User: What chemical problem does this site pose for a binder?

Reply: The target is an SsgA family sporulation and cell division regulator from Actinomycetes. The site is mostly beta strand, with aromatic and aliphatic side chains set among serines, glycines and acidic residues. A binder has to cover the greasy patches without burying polar groups unpartnered. All structures and outcomes here are computed, not measured.

User: The target sequence is: MQLRLVLGDDRAVAVPATLSYSRDLPYAVTATFHTADGDIAWVFGRDLLCAGVETPSGDGDVAVWPSVVDGHEVICLSLSSPTGSALLEAEVAAVEEFLDLAYTAVPAGTEGEHLDLDAELAALLSDDPSPQP

The starting nanobody, numbered sequentially like the target, is: QVQLVESGGGLVQAGGSLRLSCAASGFTFEPPLMAWYRQAPGKEREWVAAIDLVRDSTKYADSVKGRFTISRDNAKNTVYLQMNSLKPEDTAVYYCYVVSGRSYWGQGTQVTVSA

Predicted complex (target, then binder):
Amino acid sequence: MQLRLVLGDDRAVAVPATLSYSRDLPYAVTATFHTADGDIAWVFGRDLLCAGVETPSGDGDVAVWPSVVDGHEVICLSLSSPTGSALLEAEVAAVEEFLDLAYTAVPAGTEGEHLDLDAELAALLSDDPSPQP
Amino acid sequence: QVQLVESGGGLVQAGGSLRLSCAASGFTFEPPLMAWYRQAPGKEREWVAAIDLVRDSTKYADSVKGRFTISRDNAKNTVYLQMNSLKPEDTAVYYCYVVSGRSYWGQGTQVTVSA
């Protein structure tokens, strides 16, 4: 899907990005931004993205909320790191379609059925839920 | 240093009005979003209203639509919640929520609506 980087006021620039979901990480989604300097990945909660479609929702360095631009519904994402912050917007329909596919693959409440317990513990012990620069 | 200063809470009779204020300062970036949440005793915190400060758009929870109005001061990062036609079920601690890179929460202000 295409995301738009908000530069201020009325300016926004399309940024090539991929939303991805894996049954191996059933609680998470990954947003990968394809920049001239390579890919930048942000991992955050599937349920955070889902909640953010309806109401403002935030956890650590990620916040998601619904908004309207020129009568057009969008989903806003705020991402922060030690070096800066970015404000992004996505088409609501694209985010909703992605979430429908992700929750069809692993319905809410069944996430544990798709995890290797040893792999889940290893990931939780080795990783910070914050994005890695 | 990011600072959130909430004010305007208190005790009011049903049908009355209150105006909450949240003044936000110390941000590296102007906040793109400010919002109000509330938490009644024994309940989960729930969203009430939000204003997108980049797009100047507002949204409300169904339970307060038509009674509450969120607005902002153009000269400051101050957001107001005008609460009209208050009901006892509006009794809660009201929290200011601000996104500026990270999410920030105020300390809360008590609103009590007596029958």

What happens with Val99 to Tyr and Arg102 to Ser in the binder's CDR3?

Reply: Val99 rests on the target's Ala63 and Trp65, while Arg102 grazes its Gly60, Asp61 and Ser80. Predicted binding is much weaker, with no reliable pose. Tyrosine may be too bulky for valine's space, though the two mutations cannot be separated.

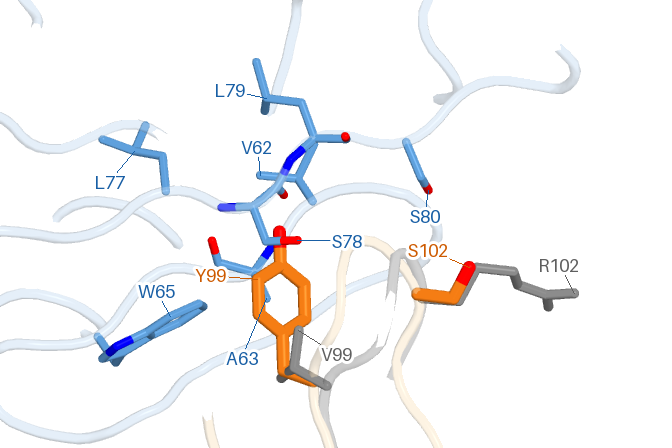
Val99 to Tyr and Arg102 to Ser are overlaid on the earlier pose near target Ala63, Trp65 and Ser80, with old side chains gray, new ones orange and target residues blue. In every panel, a dashed line is a polar contact in that particular model; only those that persist from model to model count as bonds in the text.

User: How about Leu33 to Met, Asp52 to Ile and Gly101 to Pro?

Reply: Leu33 contacts the target's Pro56 and Trp65, Asp52 hydrogen-bonds to its Trp65 and Ser67, and Gly101's backbone bonds to its Ser80. Computed binding goes down sharply, and the model cannot place the binder confidently. Isoleucine cannot make aspartate's hydrogen bonds and proline restricts the backbone, but any of the three could be responsible.

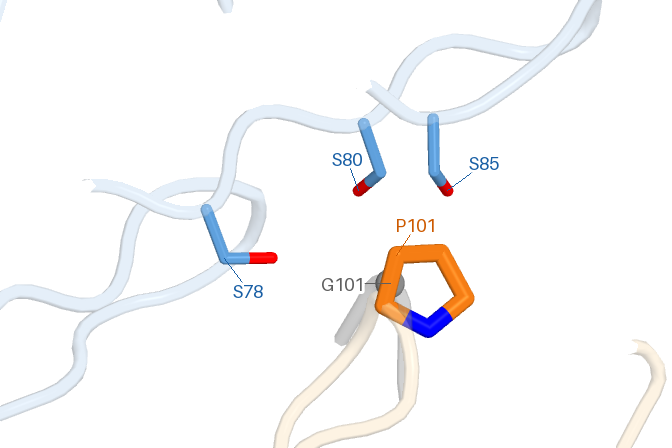
Gly101 to Pro is overlaid on the earlier pose beside target Ser78, Ser80 and Ser85.

User: And Arg55 to Lys with Arg102 to Gln?

Reply: Arg55, in CDR2, lies against the target's Val69 and forms a salt bridge with its Glu89, while Arg102 makes only glancing contact. This is a poorer predicted binder, and its pose is uncertain. Lysine keeps the charge but may lack the reach and hydrogen-bonding breadth of arginine.

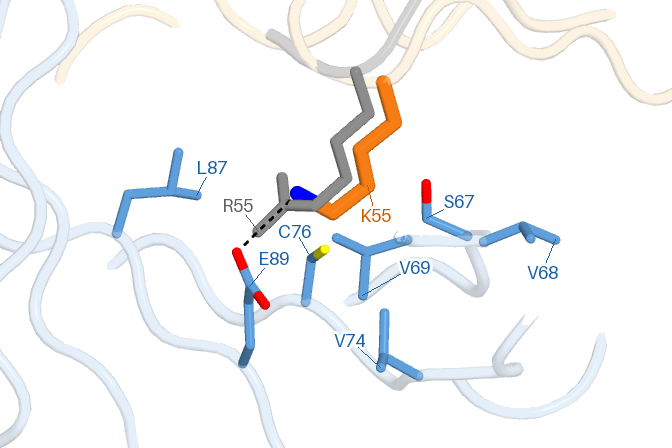
Arg55 to Lys is shown near target Val69 and Glu89.

User: What about Lys59 to Arg, Tyr97 to Phe and Arg102 to Gln?

Reply: Lys59 sits on the target's Pro66, Tyr97 brushes its Pro56, Ser57, Gly58 and Ala63, and Arg102 skims the loop around its Asp61. Predicted binding is improved, making this the running best. Arg59 keeps the proline contact, Phe97 settles onto target Pro56 and Ser57, and Gln102 hydrogen-bonds to target Asp61. Dropping the hydroxyl may let the ring sit closer, though the credit is shared. Gln102's presence here also suggests that Lys55 was the previous design's problem.

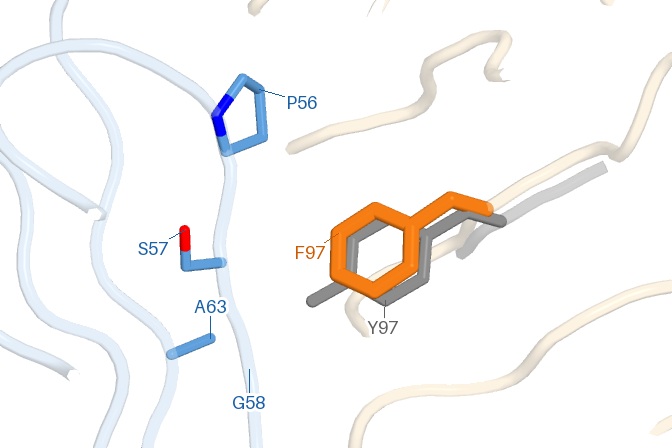
Tyr97 to Phe is shown beside target Pro56, Ser57, Gly58 and Ala63.

User: From there, what do Pro32 to Trp and Arg55 to Tyr do?

Reply: Pro32, in CDR1, touches the target's Trp65 and Leu87, and Arg55 pairs with its Glu89. The mutations are predicted to diminish binding. Trp32 spreads across more of the target and Tyr55 hydrogen-bonds to Glu89, but the salt bridge is gone and the binder's Phe97 loses its packing. The added bulk probably shifts the fit.

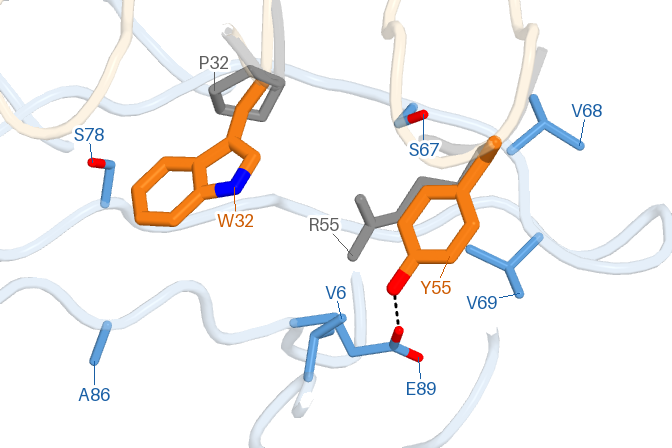
Arg55 to Tyr and Pro32 to Trp are shown with target Val69, Ser78 and Glu89.

User: What of Phe97 to Tyr, Gly101 to Leu and Ser103 to Ile?

Reply: Phe97 covers the target's Pro56 and Ser57, Gly101 bonds to its Ser80, and Ser103 meets its Gly58. Predicted binding is greatly reduced, and no dependable pose emerges. The starting design accommodates Tyr97, so crowding at 101 or 103 seems likelier to blame.

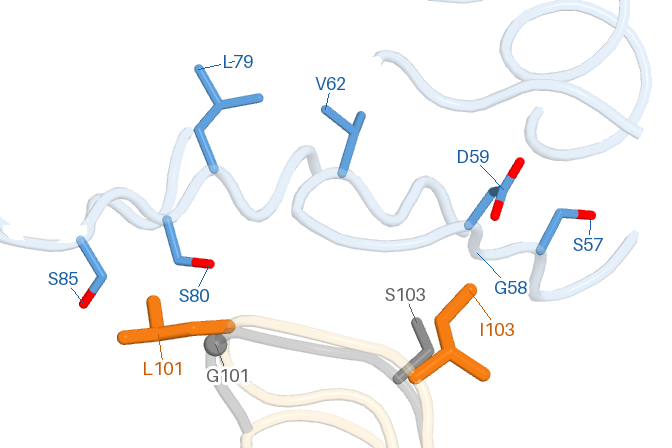
Ser103 to Ile and Gly101 to Leu are overlaid on the earlier pose near target Gly58 and Ser80.

User: Suppose we take Phe29 to Tyr and Arg59 to Met?

Reply: Phe29 leans on the target's Ser85, and Arg59 on its Pro66. Computed binding goes down. Met59 retains the proline contact, but Tyr29 finds no lasting partner, and the binder's Phe97 packing and Gln102 bond to target Asp61 both disappear. The contacts do not explain why CDR3 responds.

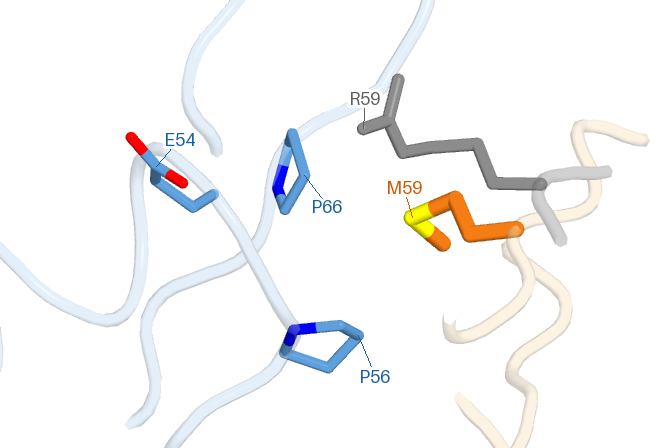
Arg59 to Met is shown near target Glu54, Pro56 and Pro66.

User: And Pro32 to Leu, Asp52 to Tyr and Arg59 to Lys?

Reply: Pro32 meets the target's Trp65 and Leu87, Asp52 bonds to its Trp65 and Ser67, and Arg59 contacts its Pro66. This is a far poorer predicted binder, with no trustworthy placement. Lys59 merely restores the starting residue, so a large ring at 52, close to the target's strand, is a plausible cause.

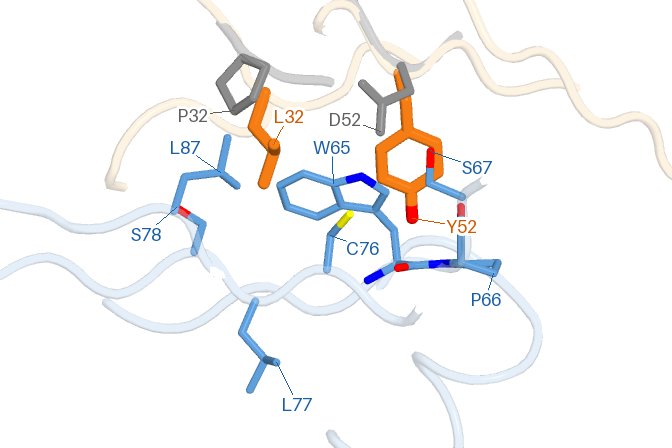
Asp52 to Tyr and Pro32 to Leu are overlaid on the earlier pose near target Trp65, Ser67 and Leu87.

User: What about Pro32 to Leu with Val99 to Ile?

Reply: Both old residues touch the target's Trp65, with Pro32 also on its Leu87 and Val99 on its Ala63. Predicted binding is stronger, and this becomes the running best. Leu32 and Ile99 both contact Trp65, and Ile99 keeps Ala63, although Gly101's bond to target Ser80 is lost. Modestly larger aliphatic groups probably cover the indole more snugly. This also points away from Leu32 as the previous design's trouble.

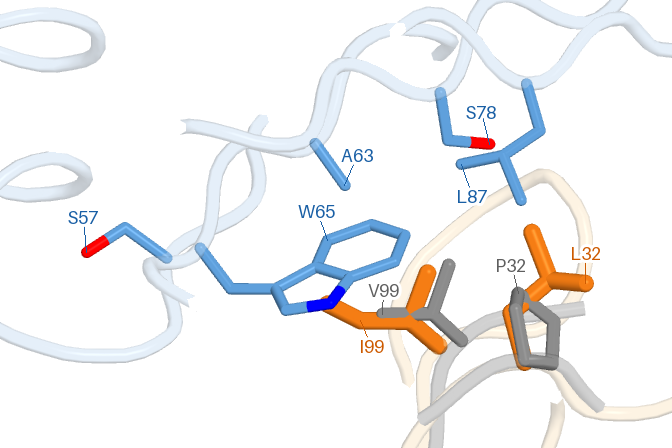
Val99 to Ile and Pro32 to Leu are shown around target Ala63, Trp65 and Leu87.

User: How do Leu32 to Ile, Gly101 to Ile and Ser103 to Thr fare?

Reply: Leu32 lies on the target's Trp65, while Gly101 and Ser103 only skim the surface near its Gly60. Predicted binding is far weaker, and the pose is unresolved. All three new residues branch next to the backbone, which may be awkward here. Position 101 may need glycine's small size or flexibility, though it never changes alone.

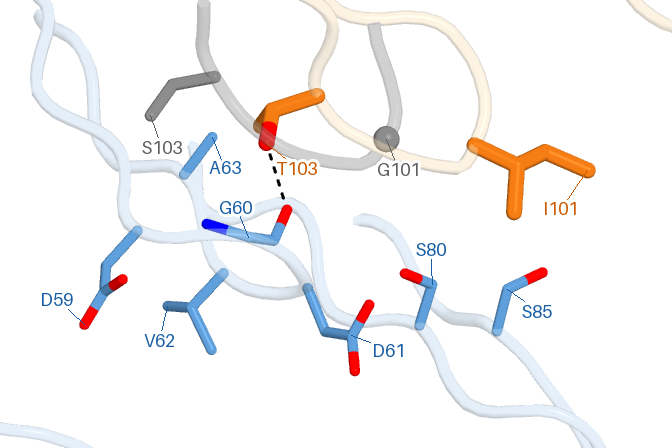
Ser103 to Thr and Gly101 to Ile are overlaid on the earlier pose near target Gly60, Asp61 and Ser80.

User: What about Arg55 to Asp, Arg59 to Lys and Phe97 to Tyr?

Reply: Arg55 engages the target's Val69 and Glu89, Arg59 its Pro66, and Phe97 its Pro56 and Ser57. Computed binding goes down steeply. Lys59 keeps its contact and Tyr97 bonds to the backbone of target Gly58, but Asp55 hardly reaches the target. Replacing the salt bridge with a negative charge near Glu89 is probably the main cost.

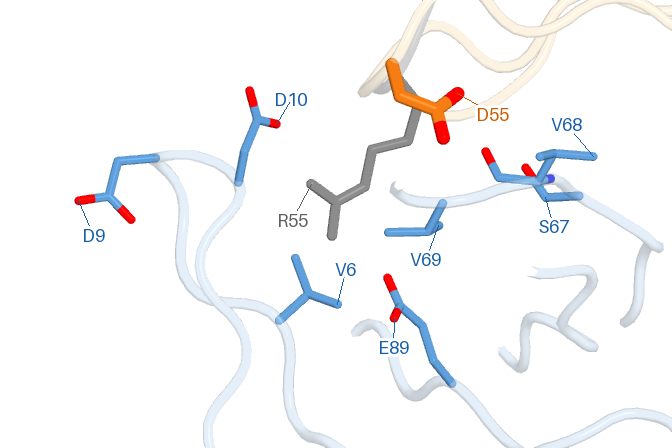
Arg55 to Asp is shown near target Asp9, Asp10, Val69 and Glu89.

User: And Leu33 to Ile with Asp52 to Gln?

Reply: Leu33 spans the target's Pro56 and Trp65, and Asp52 bonds to its Trp65 and Ser67. The pair is predicted to diminish binding greatly, leaving no credible pose. Glutamine can hydrogen-bond but may be too long, or isoleucine's shape may spoil the packing.

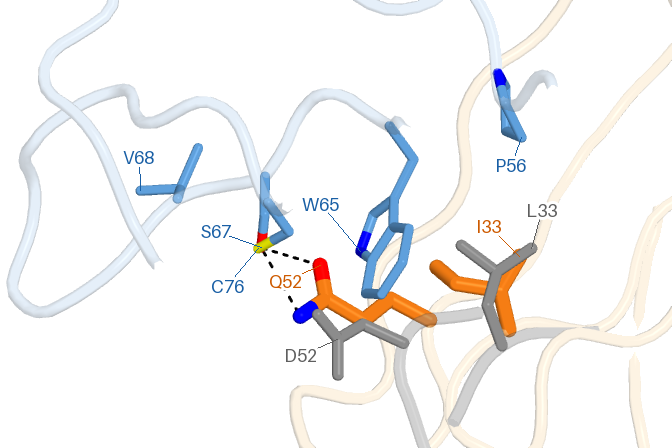
Asp52 to Gln and Leu33 to Ile are overlaid near target Pro56, Trp65 and Ser67.

User: What happens with Leu32 to Tyr, Arg55 to Asn and Phe97 to Tyr?

Reply: Leu32 contacts the target's Trp65, Arg55 its Val69 and Glu89, and Phe97 its Pro56 and Ser57. Predicted binding is reduced. Tyr32 covers more surface, Asn55 bonds to target Ser67 and the Val68 backbone, and Tyr97 again bonds to target Gly58. These gains apparently do not repay the loss of the salt bridge and of Asp52's bond to target Trp65.

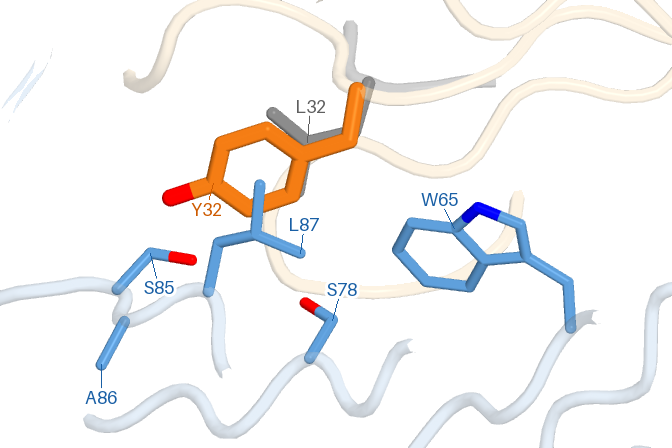
Leu32 to Tyr is shown against target Trp65, Ser78, Ala86 and Leu87.

User: How about Ser57 to Val, Arg59 to Phe and Gln102 to Thr?

Reply: The binder's Ser57 hydrogen-bonds to the target's Ser67, Arg59 rests on its Pro66, and Gln102 bonds to its Asp61. The result is a poorer predicted binder. Val57 just grazes target Val68, Phe59 moves onto target Ser67 and Val68, and Thr102 bonds to the target's Gly60 backbone. Losing two hydrogen bonds to target side chains may outweigh these substitutes.

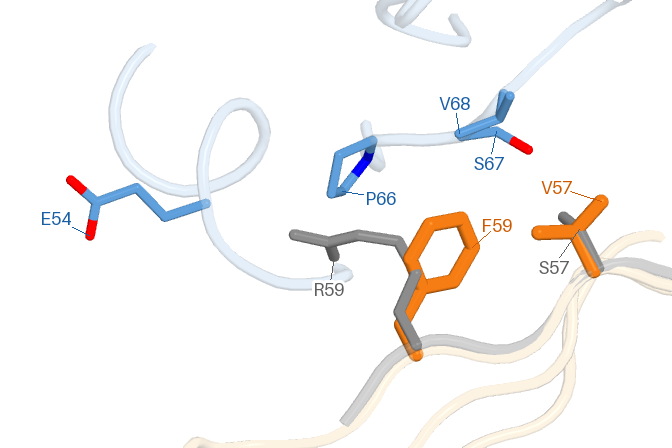
Arg59 to Phe and Ser57 to Val are shown near target Pro66, Ser67 and Val68.

User: And Asp52 to Pro with Asp56 to Gly?

Reply: Asp52 bonds to the target's Trp65 and Ser67, while Asp56 has no consistent contact. Predicted binding is improved, so this is now the running best. Pro52 and Gly56 touch the target only lightly, but the binder's Ser57 gains a backbone-to-backbone hydrogen bond with target Val68. Arg55 adds packing on target Val6, despite nearing the like charge of target Arg4. Proline and glycine probably reshape CDR2 to meet the strand, and shedding two acids may suit this acidic target. So Asp52's bonds are dispensable here, and the earlier replacements may have had unsuitable shapes.

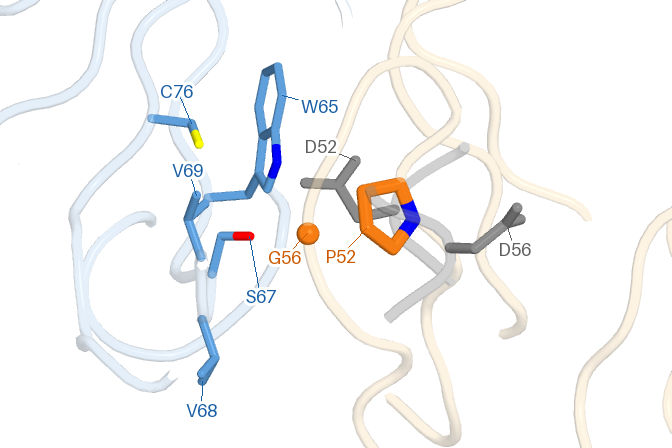
Asp52 to Pro and Asp56 to Gly are shown beside target Trp65, Ser67, Val68 and Val69.

User: What do Gly56 to Gln and Phe97 to Leu do?

Reply: Gly56 brushes the target's Ser67 through Val69, and Phe97 lies on its Pro56 and Ser57. Predicted binding is much weaker, without a convincing pose. The reshaped loop may need glycine, or leucine may be a poor substitute for a flat ring against proline.

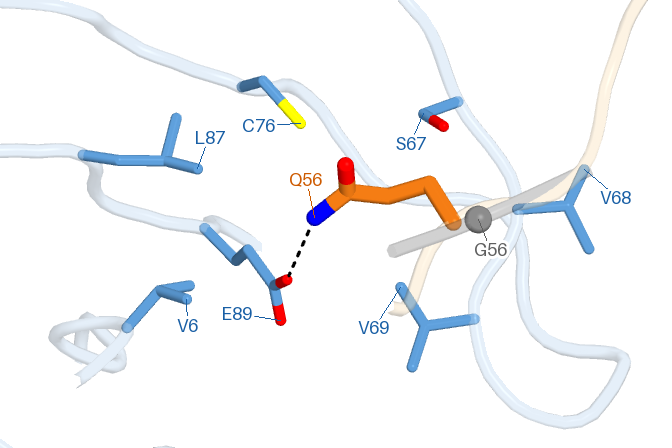
Gly56 to Gln is shown near target Ser67, Val68 and Val69.

User: What about Val54 to Gln and Ser57 to Val?

Reply: Val54 contacts the target's Gly8 and Leu87, and the binder's Ser57 pairs with the target's Val68 backbone. Computed binding goes down. Val57 preserves that pairing, but Gln54 shifts to target Asp9, and Arg59 loses a hydrogen bond to the target's Pro66 backbone. Giving up the nonpolar contact with Leu87 may contribute.

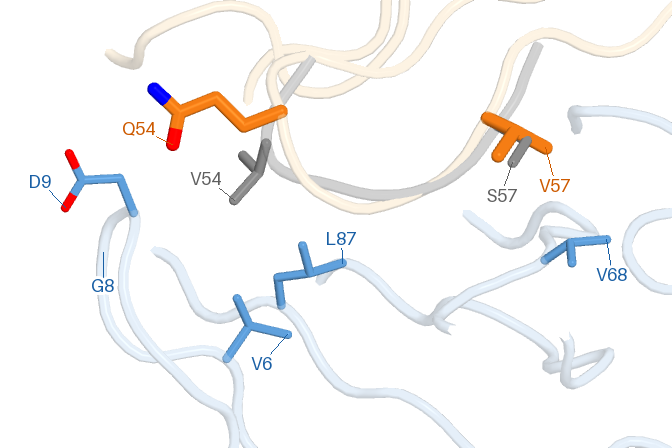
Val54 to Gln and Ser57 to Val are shown near target Gly8, Asp9, Val68 and Leu87.

User: Which design is best overall?

Reply: The one carrying Pro32 to Leu, Asp52 to Pro, Asp56 to Gly, Lys59 to Arg, Tyr97 to Phe, Val99 to Ile and Arg102 to Gln. It is a far better predicted binder than the start, with a confidently modelled interface.

Its sequence is: QVQLVESGGGLVQAGGSLRLSCAASGFTFEPLLMAWYRQAPGKEREWVAAIPLVRGSTRYADSVKGRFTISRDNAKNTVYLQMNSLKPEDTAVYYCFVISGQSYWGQGTQVTVSA

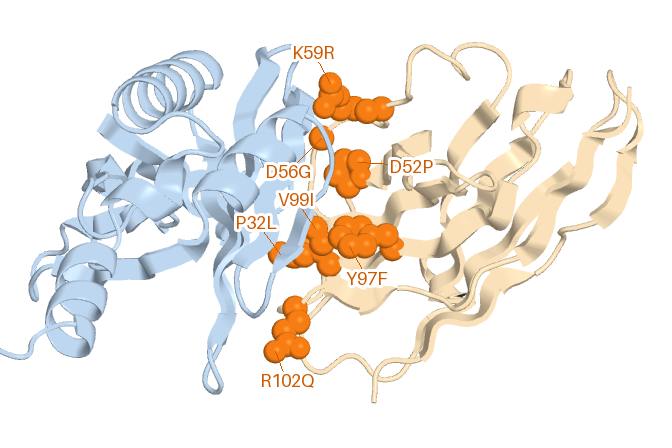
The final complex has the target in pale blue, the binder in pale orange and the side chains that differ from the start as orange spheres.

User: So what does this target want from a binder?

Reply: The predictions favor medium aliphatic side chains around the target's Trp65, supplied by Leu32, Leu33 and Ile99. The target's Pro56 takes aromatic packing from Phe97 and framework Trp47, plus a backbone hydrogen bond from Tyr37. Phe29 covers target Gly84 and Ser85, and Val54 meets target Leu87.

On the polar side, they favor Arg55 reaching target Glu89, Arg59 on target Pro66 and Gln102 bonding to target Asp61. Pro52 and Gly56 appear to help the binder's Ser57 pair with the target's Val68 backbone.

They disfavor replacing Arg55, especially with an acid, putting large rings at binder positions 32, 52 or 99, and enlarging Gly101 or Ser103. Because the mutations come in groups, these preferences are inferences about individual positions.